Student: The target is a DUF4406 domain-containing protein from Megasphaera: MEVMYISHPYTGNEKENRKDARRITKILASLYPDTVFLSPLDAMRPVDDANLAYSDVLMQTLELMDRCDGVIMTGDWLCSEGCQSEIASALLSRKPVYVSAKQYICFRKLKEAAGA

The starting antibody Fv, numbered sequentially along each chain, is: VH: QVQLQQSGAELARPGASVKLSCKATGYTFDLSSMQWVKQRPGQGMEWIGAIFEYVNMARYTQKFKGKATLTADKSSSTAFMQLRSLASEDSAVYYCARRSYSRDELGSDYWGQGTTLTVSS VL: QAVVTQESALTTSPGETVTLTCRSSTGADLRKHFINWVQEKPDHLFTGLIGGASNRNPGVPARFSGSLIGDKAALTITGAQTEDEAIYFCALFIDGQNVFGGGTKLTVL

Here is the predicted structure of the unmutated complex.
């Protein structure tokens, strides 16, 4: 079973960013129940309350992403240094990267059509 | 051993355009962005924006949208900034700075030597 | 629009410890931001000192350290040297932008 990491901006608008990341994750999970979609904004919520330095939290999210099979970039991710760190690390390790949820959905539709 | 070499000084007339370059050498393939910064005498540093070469996408501050265009040529490891509709307030020293996203250098910036642009009537 | 504030000038002596500070006008929680410190020496010589948050750039002397103190980013020079006389800028990544402070001129007498 594949695990896909959801990369989403957080800092500066945390409540709204958590809500948007959760919405996107719910949509993807509903469309593809054979795949795990992991959002660090939900999965690492207790770490946010631990008052760690951002670089420490980012290193933990990068470690979590490393254990996933691919990365889906969501939200206004170019505006986020955290998202830039995630996509750069994923590309360097040649991990599959989708630059939007739409791109991922398009890929899944094409893959399912080819397999039918 | 990362080195950024910027193009030479530019003299331009009001209303013209100029294209500044920034060539990166000495790094072997960290994914990074090229940041661009404006500095005028007696004034602080202004971030113009960044080009993210690995996705060929650029980001600008609101002030520089429409003024600056950031591009990159991966084959020559060179980033470019075009400034259009030049005016006297565009006279400044312009720097490029490479930001690393590798984990051992996360967020580290390496700076070029600057390019002086003079806009005179 | 966020404004980043630094001391305009500080004076120290060789061997002394000096701390430069940096904060946003909005009081942003700096634990959640990339923070960069840059040294400008004469002839527009810029050297990145601290990146990400508190990571010392390769080749930067160990006397330079980055930290957070309350709502401020701090650059500490432990055992200042005469060659540390320079202008020091901080940059905070706020609202999708790198915002530079006005710079602190450090004099070492």
């Amino acid at each position: 079973m594949e695990v896909m990491y959801i990369s989403h901006p957080y800092t500066g608008n945390e409540k709204e960013n958590r809500k948007d990341a959760r919405r996107i994750t719910k949509i993807l999970a509903s469309l593809y129940p054979d795949t795990v979609f992991l959002s660090p904004l939900d999965a690492m919520r207790p770490v946010d309350d631990a008052n760690l330095a951002y670089s420490d939290v980012l290193m933990q999210t990068l470690e979590l992403m490393d254990r996933c099979d691919g990365v889906i970039m969501t939200g206004d991710w170019l505006c986020s240094e955290g998202c830039q760190s995630e996509i750069a690390s994923a590309l360097l390790s040649r991990k599959p990267v989708y630059v939007s949820a739409k791109q991922y959905i398009c890929f899944r539709k094409l893959k399912e059509a080819a397999g039918a | 051993q990362v080195q950024l070499q910027q193009s030479g000084a530019e003299l331009a007339r009001p209303g013209a355009s100029v294209k500044l370059s920034c060539k990166a050498t000495g790094y072997t393939f960290d994914l990074s962005s090229m940041q661009w910064v404006k500095q005028r005498p007696g004034q602080g540093m202004e971030w113009i924006g960044a080009i993210f070469e690995y996705v060929n996408m650029a980001r600008y501050t609101q002030k520089f949208k429409g003024k600056a265009t950031l591009t990159a040529d991966k084959s020559s490891s060179t980033a470019f900034m075009q400034l259009r509709s030049l005016a006297s307030e565009d006279s400044a020293v312009y720097y490029c700075a490479r930001r690393s996203y590798s984990r051992d250098e996360l967020g580290s910036d390496y700076w070029g030597q600057g390019t002086t642009l003079t806009v005179s009537s | 629009q966020a404004v980043v504030t630094q001391e305009s000038a500080l004076t120290t002596s060789p061997g002394e410890t000096v701390t430069l500070t940096c904060r946003s006008s909005t009081g942003a929680d700096l634990r959640k931001h990339f923070i960069n410190w840059v040294q400008e020496k004469p002839d527009h010589l810029f050297t990145g000192l601290i990146g990400g948050a508190s990571n010392r750039n390769p080749g930067v002397p160990a006397r330079f350290s980055g930290s957070l103190i309350g709502d401020k980013a701090a650059l500490t020079i432990t055992g200042a040297q005469t060659e540390d006389e320079a202008i020091y800028f901080c940059a905070l990544f706020i609202d999708g932008q790198n915002v530079f402070g006005g710079g602190t001129k450090l004099t070492v007498l």

Tutor: All structures and effects on binding here are computed estimates, not measurements.

Student: Does the first step, heavy-chain S33P/light-chain H33Y, weaken or strengthen the grip on the target?

Tutor: It greatly strengthens the predicted grip and becomes the template. In heavy-chain CDR-H1, proline grazes target Q84, where serine had no steady contact. In light-chain CDR-L1, tyrosine rests on target T11 as histidine did. Heavy-chain Y54 and V55 gain target V99, although the former loses its hydrogen bond to Q84, and heavy-chain L31 leaves A88 and L92. Proline may stiffen its loop, but these contacts hardly explain so large a gain.

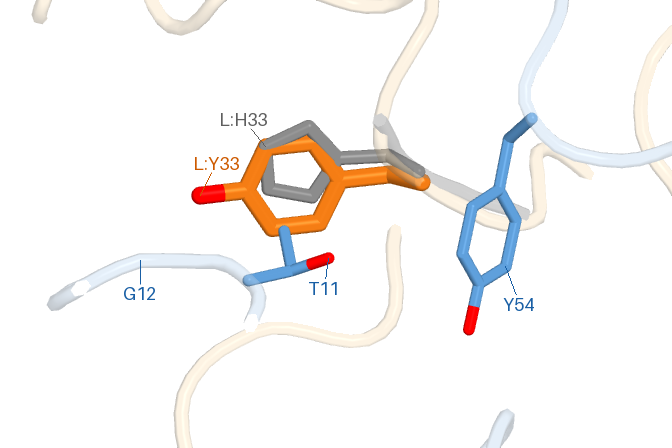
Light-chain H33Y is shown near target T11, G12 and Y54, with the old side chain gray, the new one orange and target residues blue. Throughout, dashed lines are the polar contacts of just the one model drawn; the text follows the consensus of the predictions, so the two can differ.

Student: Is heavy-chain F52Y/Y54N harmful or helpful to the complex?

Tutor: Harmful, in the prediction, so the template stays. In CDR-H2, Y52 keeps phenylalanine's packing on target L78 and Q84 and adds a hydrogen bond to the L78 backbone. But heavy-chain Y54 covered target I87, L91 and V99, whereas the small, polar asparagine only brushes W77 and I87. Uncovering that hydrophobic patch may outweigh the new bond.

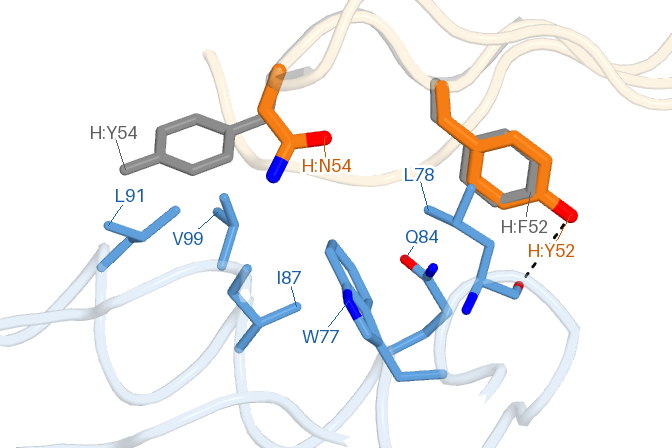
Heavy-chain F52Y/Y54N is shown with target W77, L78, Q84, I87, L91 and V99.

Student: If I introduce heavy-chain L106Q/light-chain F93R, does binding go down?

Tutor: Yes, predicted binding drops sharply. In CDR-H3, glutamine keeps leucine's contact with target L58 and adds M59 and a hydrogen bond to S85. In CDR-L3, arginine adds a salt bridge to target E81, against which phenylalanine simply packed. However, heavy-chain Y101 loses its hydrogen bond and packing with E81, and heavy-chain R103 leaves target L62. The new polar partners may disrupt a better existing arrangement.

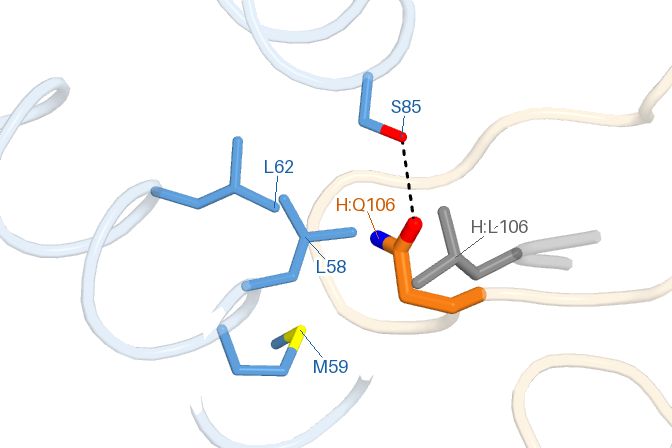
Heavy-chain L106Q is shown with target L58, M59, L62 and S85.

Student: How would heavy-chain L31Y/F52L change engagement with the target?

Tutor: It weakens predicted engagement. Tyrosine at 31 extends leucine's contact with target L91 to A88 and L92. Leucine at 52 keeps target L78 but trades Q84 for W77. Heavy-chain Y54 also loses target V99, and heavy-chain R103 its hydrogen bond to S89. Removing the ring at 52 may be the cost, though the edits are not separated.

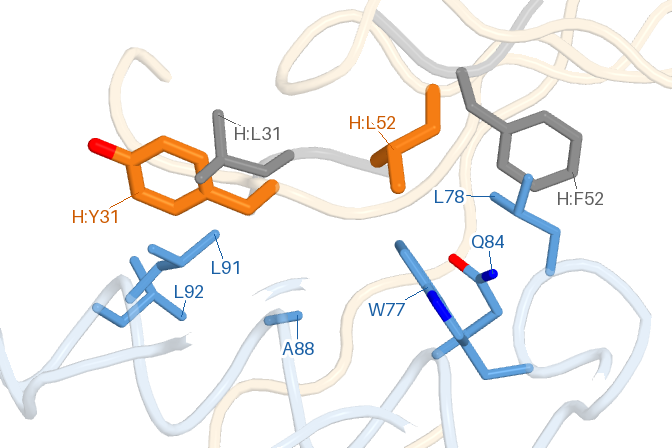
Heavy-chain L31Y/F52L is shown with target W77, L78, Q84, A88, L91 and L92.

Student: Does heavy-chain Y101N/light-chain F34I favour or disfavour binding?

Tutor: It strongly disfavours binding in the model. Heavy-chain Y101 lies along target E81, Q84 and S85, all helical, and hydrogen-bonds to E81. Asparagine bonds to S85 and touches A88, giving up E81 and Q84. Light-chain I34 keeps target Y54 and E81 but lacks phenylalanine's contact with L58, while light-chain K32 loses its bonds to target T11 and E14. Replacing both rings probably leaves this surface poorly covered.

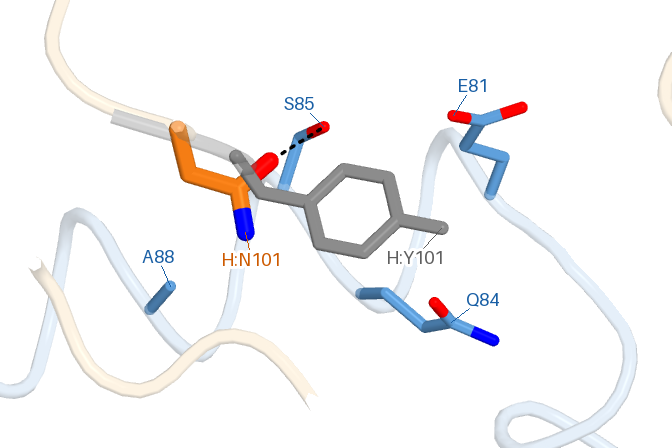
Heavy-chain Y101N is shown with target E81, Q84, S85 and A88.

Student: How does heavy-chain L31E/L106Y alter the interaction?

Tutor: The predicted interaction is greatly diminished. Leucine at 31 sat against target L91, whereas glutamate only skims A88 and L91, and its charge is a poor match for them. Tyrosine at 106 adds target M59 to L58, but its bulk may displace neighbours: light-chain F34 loses L58, and heavy-chain R103 loses its bond to target S89 while gaining a salt bridge to E63. Either edit could be responsible.

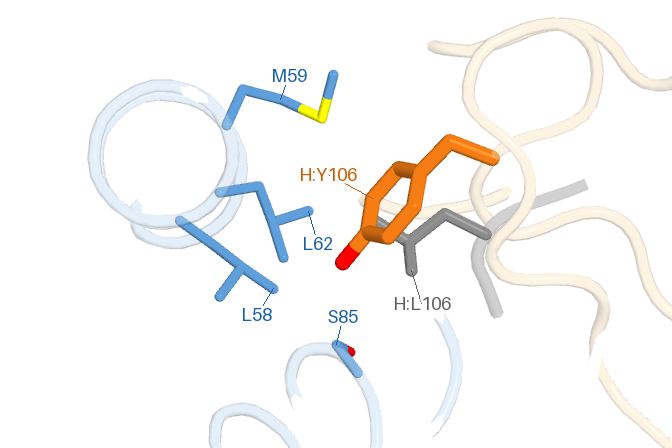
Heavy-chain L106Y is shown with target L58, M59, L62 and S85.

Student: Does heavy-chain Y101F/light-chain K32R weaken or strengthen the grip?

Tutor: It weakens the predicted grip. Phenylalanine keeps tyrosine's packing and adds target A88, but has no hydroxyl to bond with E81. Arginine retains lysine's backbone hydrogen bond to target T11 and salt bridge to E14, and also pairs with D48. Light-chain F34 loses target L58. The missing hydroxyl is a plausible cause, though it is not isolated.

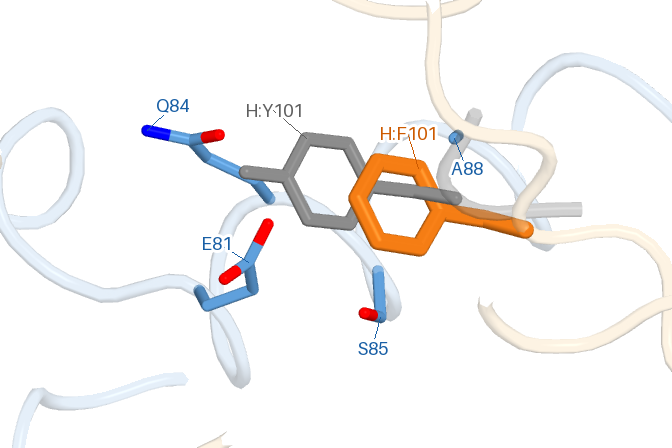
Heavy-chain Y101F is shown with target E81, Q84, S85 and A88.

Student: Is light-chain Y33Q harmful or helpful?

Tutor: Neither; it is predicted to be roughly neutral, and the template keeps tyrosine. Glutamine gives up the packing on target T11 and only grazes target Y54. That ring therefore seems dispensable, which hints that heavy-chain S33P mattered more in the first step.

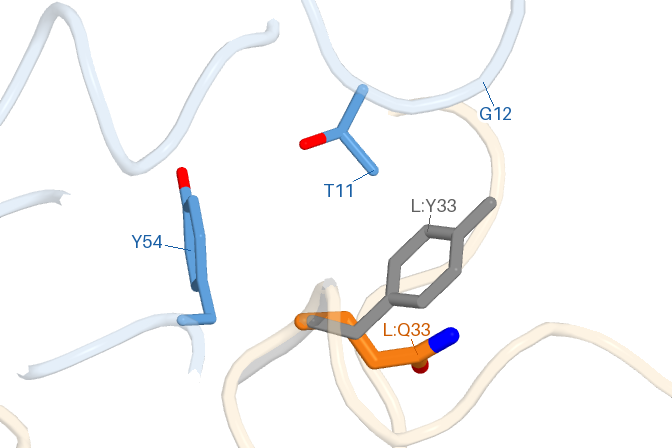
Light-chain Y33Q is shown with target T11, G12 and Y54.

Student: If I introduce light-chain F34L, does binding go down?

Tutor: No, predicted binding holds steady, and the template is unchanged. Leucine covers target Y54, L58 and E81 as phenylalanine did, and adds S55. Light-chain K32 loses its salt bridge to target E14, while heavy-chain R103 gains a hydrogen bond to the L62 backbone. A hydrophobic side chain without a ring apparently serves here.

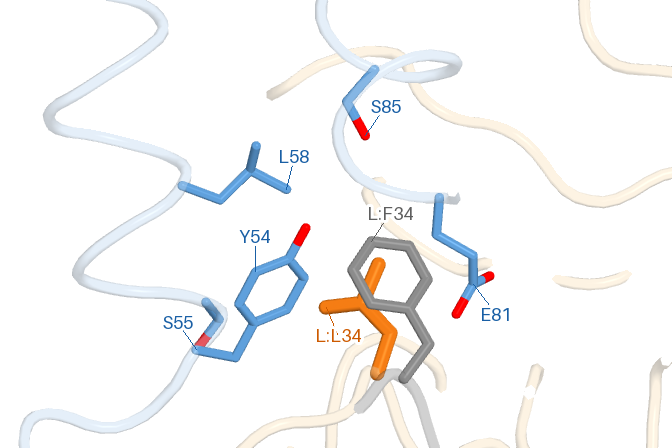
Light-chain F34L is shown with target Y54, S55, L58, E81 and S85.

Student: How would heavy-chain S102L change engagement?

Tutor: It strengthens predicted engagement and becomes the template. Serine in CDR-H3 scarcely reached target L92, while leucine settles against both A88 and L92. Heavy-chain L31 regains L92, and heavy-chain R59 packs against target L78 and C79. The larger nonpolar side chain probably helps by covering a hydrophobic stretch of helix that serine left open.

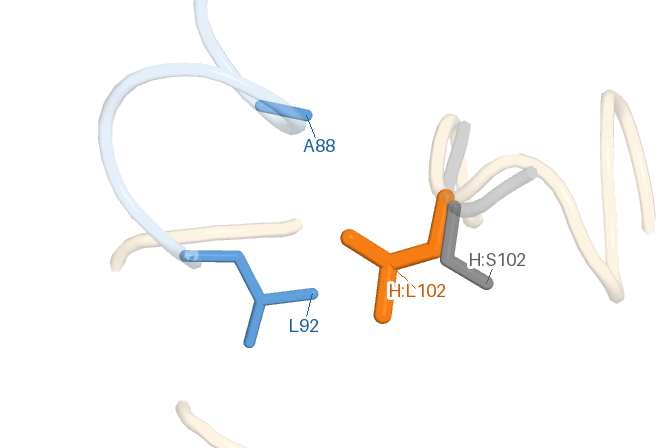
Heavy-chain S102L is shown with target A88 and L92.

Student: Does heavy-chain S100L/Y101H favour or disfavour binding?

Tutor: It is predicted to disfavour binding. Neither serine nor leucine at 100 makes steady target contact. Histidine preserves the hydrogen bond to target E81 and the contacts with Q84 and S85, but no longer packs on E81. Heavy-chain L102 comes away from target A88 and L92, and light-chain F34 from L58. Either edit may shift CDR-H3, and keeping the hydrogen bond does not prevent the decline.

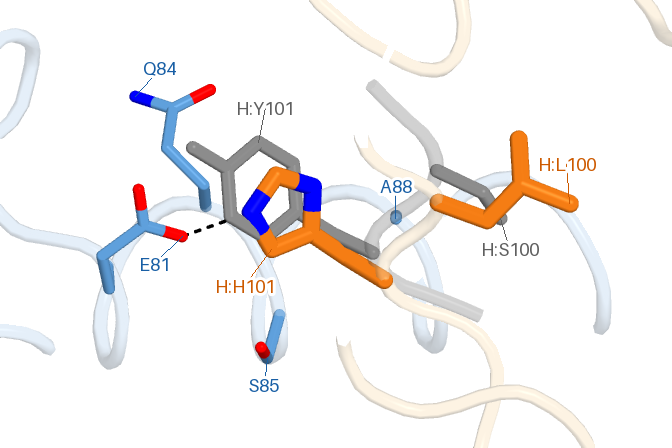
Heavy-chain S100L/Y101H is shown with target E81, Q84, S85 and A88.

Student: How does light-chain F34L/A53T alter the interaction?

Tutor: It leaves the predicted interaction essentially unaltered, so neither edit is kept. Leucine again touches target Y54, S55 and E81, this time missing L58, and light-chain K32 loses its backbone bond to target T11. Position 53, in CDR-L2, has no lasting target contact as alanine or threonine. This side of the interface seems to tolerate small rearrangements.

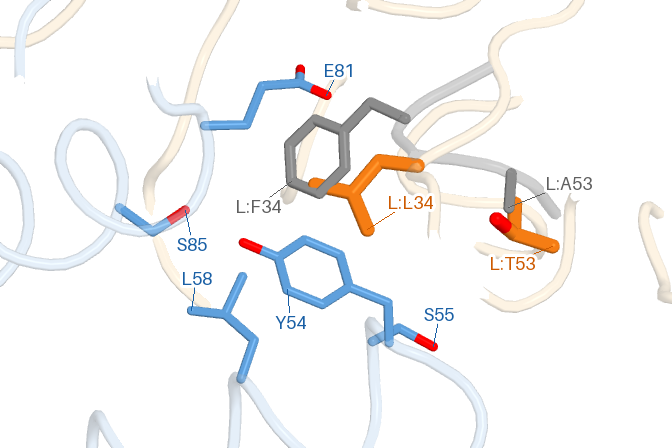
Light-chain F34L/A53T is shown with target Y54, S55, L58, E81 and S85.

Student: Does heavy-chain R103N weaken or strengthen the grip?

Tutor: It greatly weakens the predicted grip, and the template stands. Arginine reaches from CDR-H3 to lie against target L62, form a salt bridge with D66 and hydrogen-bond to S89. Asparagine loses all of these and touches only M59. As this is a lone edit, arginine's length and positive charge very likely matter.

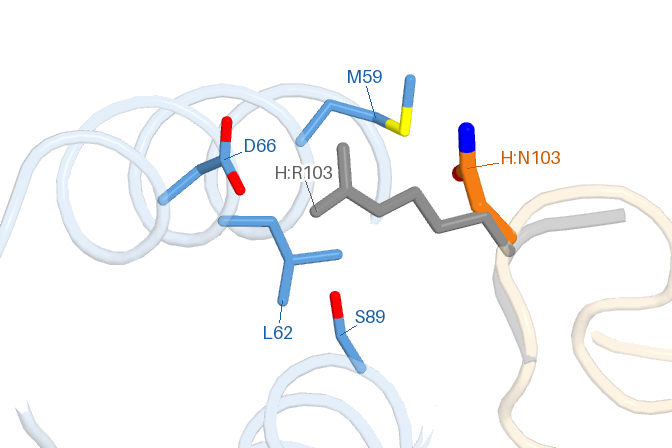
Heavy-chain R103N is shown with target M59, L62, D66 and S89.

Student: Is heavy-chain F52I harmful or helpful?

Tutor: Very harmful, by the prediction, so it is not kept. Phenylalanine spans target L78 and Q84, while isoleucine holds only L78, and heavy-chain Y54 loses target V99. The earlier variant with leucine here lost those same contacts. The flat ring probably both reaches Q84 and helps position CDR-H2, which hydrophobicity alone does not achieve.

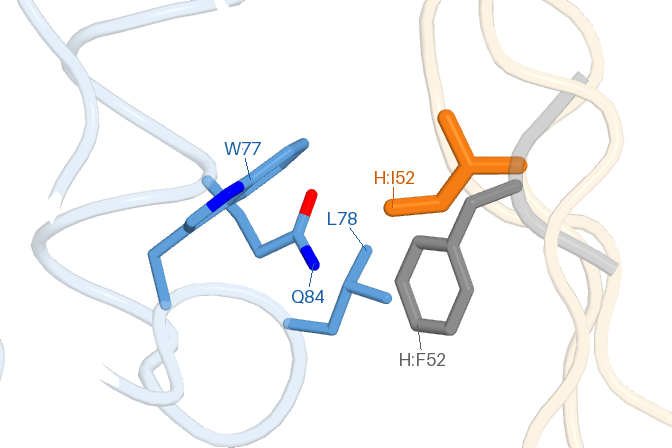
Heavy-chain F52I is shown with target W77, L78 and Q84.

Student: Which design is best overall, and what does this target want?

Tutor: The best carries heavy-chain S33P/S102L and light-chain H33Y. It is predicted to bind far better than the start, with a confidently modelled interface: VH: QVQLQQSGAELARPGASVKLSCKATGYTFDLSPMQWVKQRPGQGMEWIGAIFEYVNMARYTQKFKGKATLTADKSSSTAFMQLRSLASEDSAVYYCARRSYLRDELGSDYWGQGTTLTVSS VL: QAVVTQESALTTSPGETVTLTCRSSTGADLRKYFINWVQEKPDHLFTGLIGGASNRNPGVPARFSGSLIGDKAALTITGAQTEDEAIYFCALFIDGQNVFGGGTKLTVL

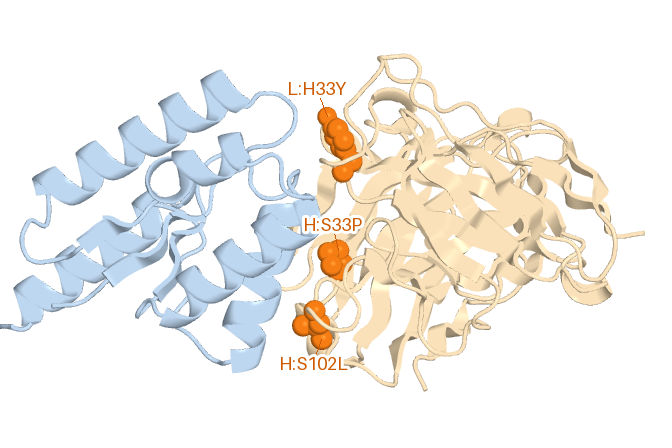
The final complex is shown with the target pale blue, the binder pale orange and side chains that differ from the start as orange spheres.

Tutor: The predictions favour a long, positive side chain at heavy-chain 103 for target D66 and S89, and an aromatic ring at heavy-chain 52 across L78 and Q84. They also favour hydrophobic cover for target I87, A88, L91, L92 and V99, supplied by heavy-chain L31, Y54 and L102. Of these, only the leucine at 102 is supported by a lone edit.

With less certainty, because the edits came in pairs, they favour heavy-chain P33, heavy-chain L106 on target L58, and heavy-chain Y101 and light-chain F93 around target E81, which also forms a salt bridge with heavy-chain R99. Light-chain 33 accepts tyrosine or glutamine, and light-chain 34 phenylalanine or leucine.

Avoid shortening heavy-chain R103, removing the ring at heavy-chain 52, or putting polar side chains against the hydrophobic patch. Be wary of trading established packing for a new hydrogen bond or salt bridge, since several designs gained one and were still predicted to bind less well.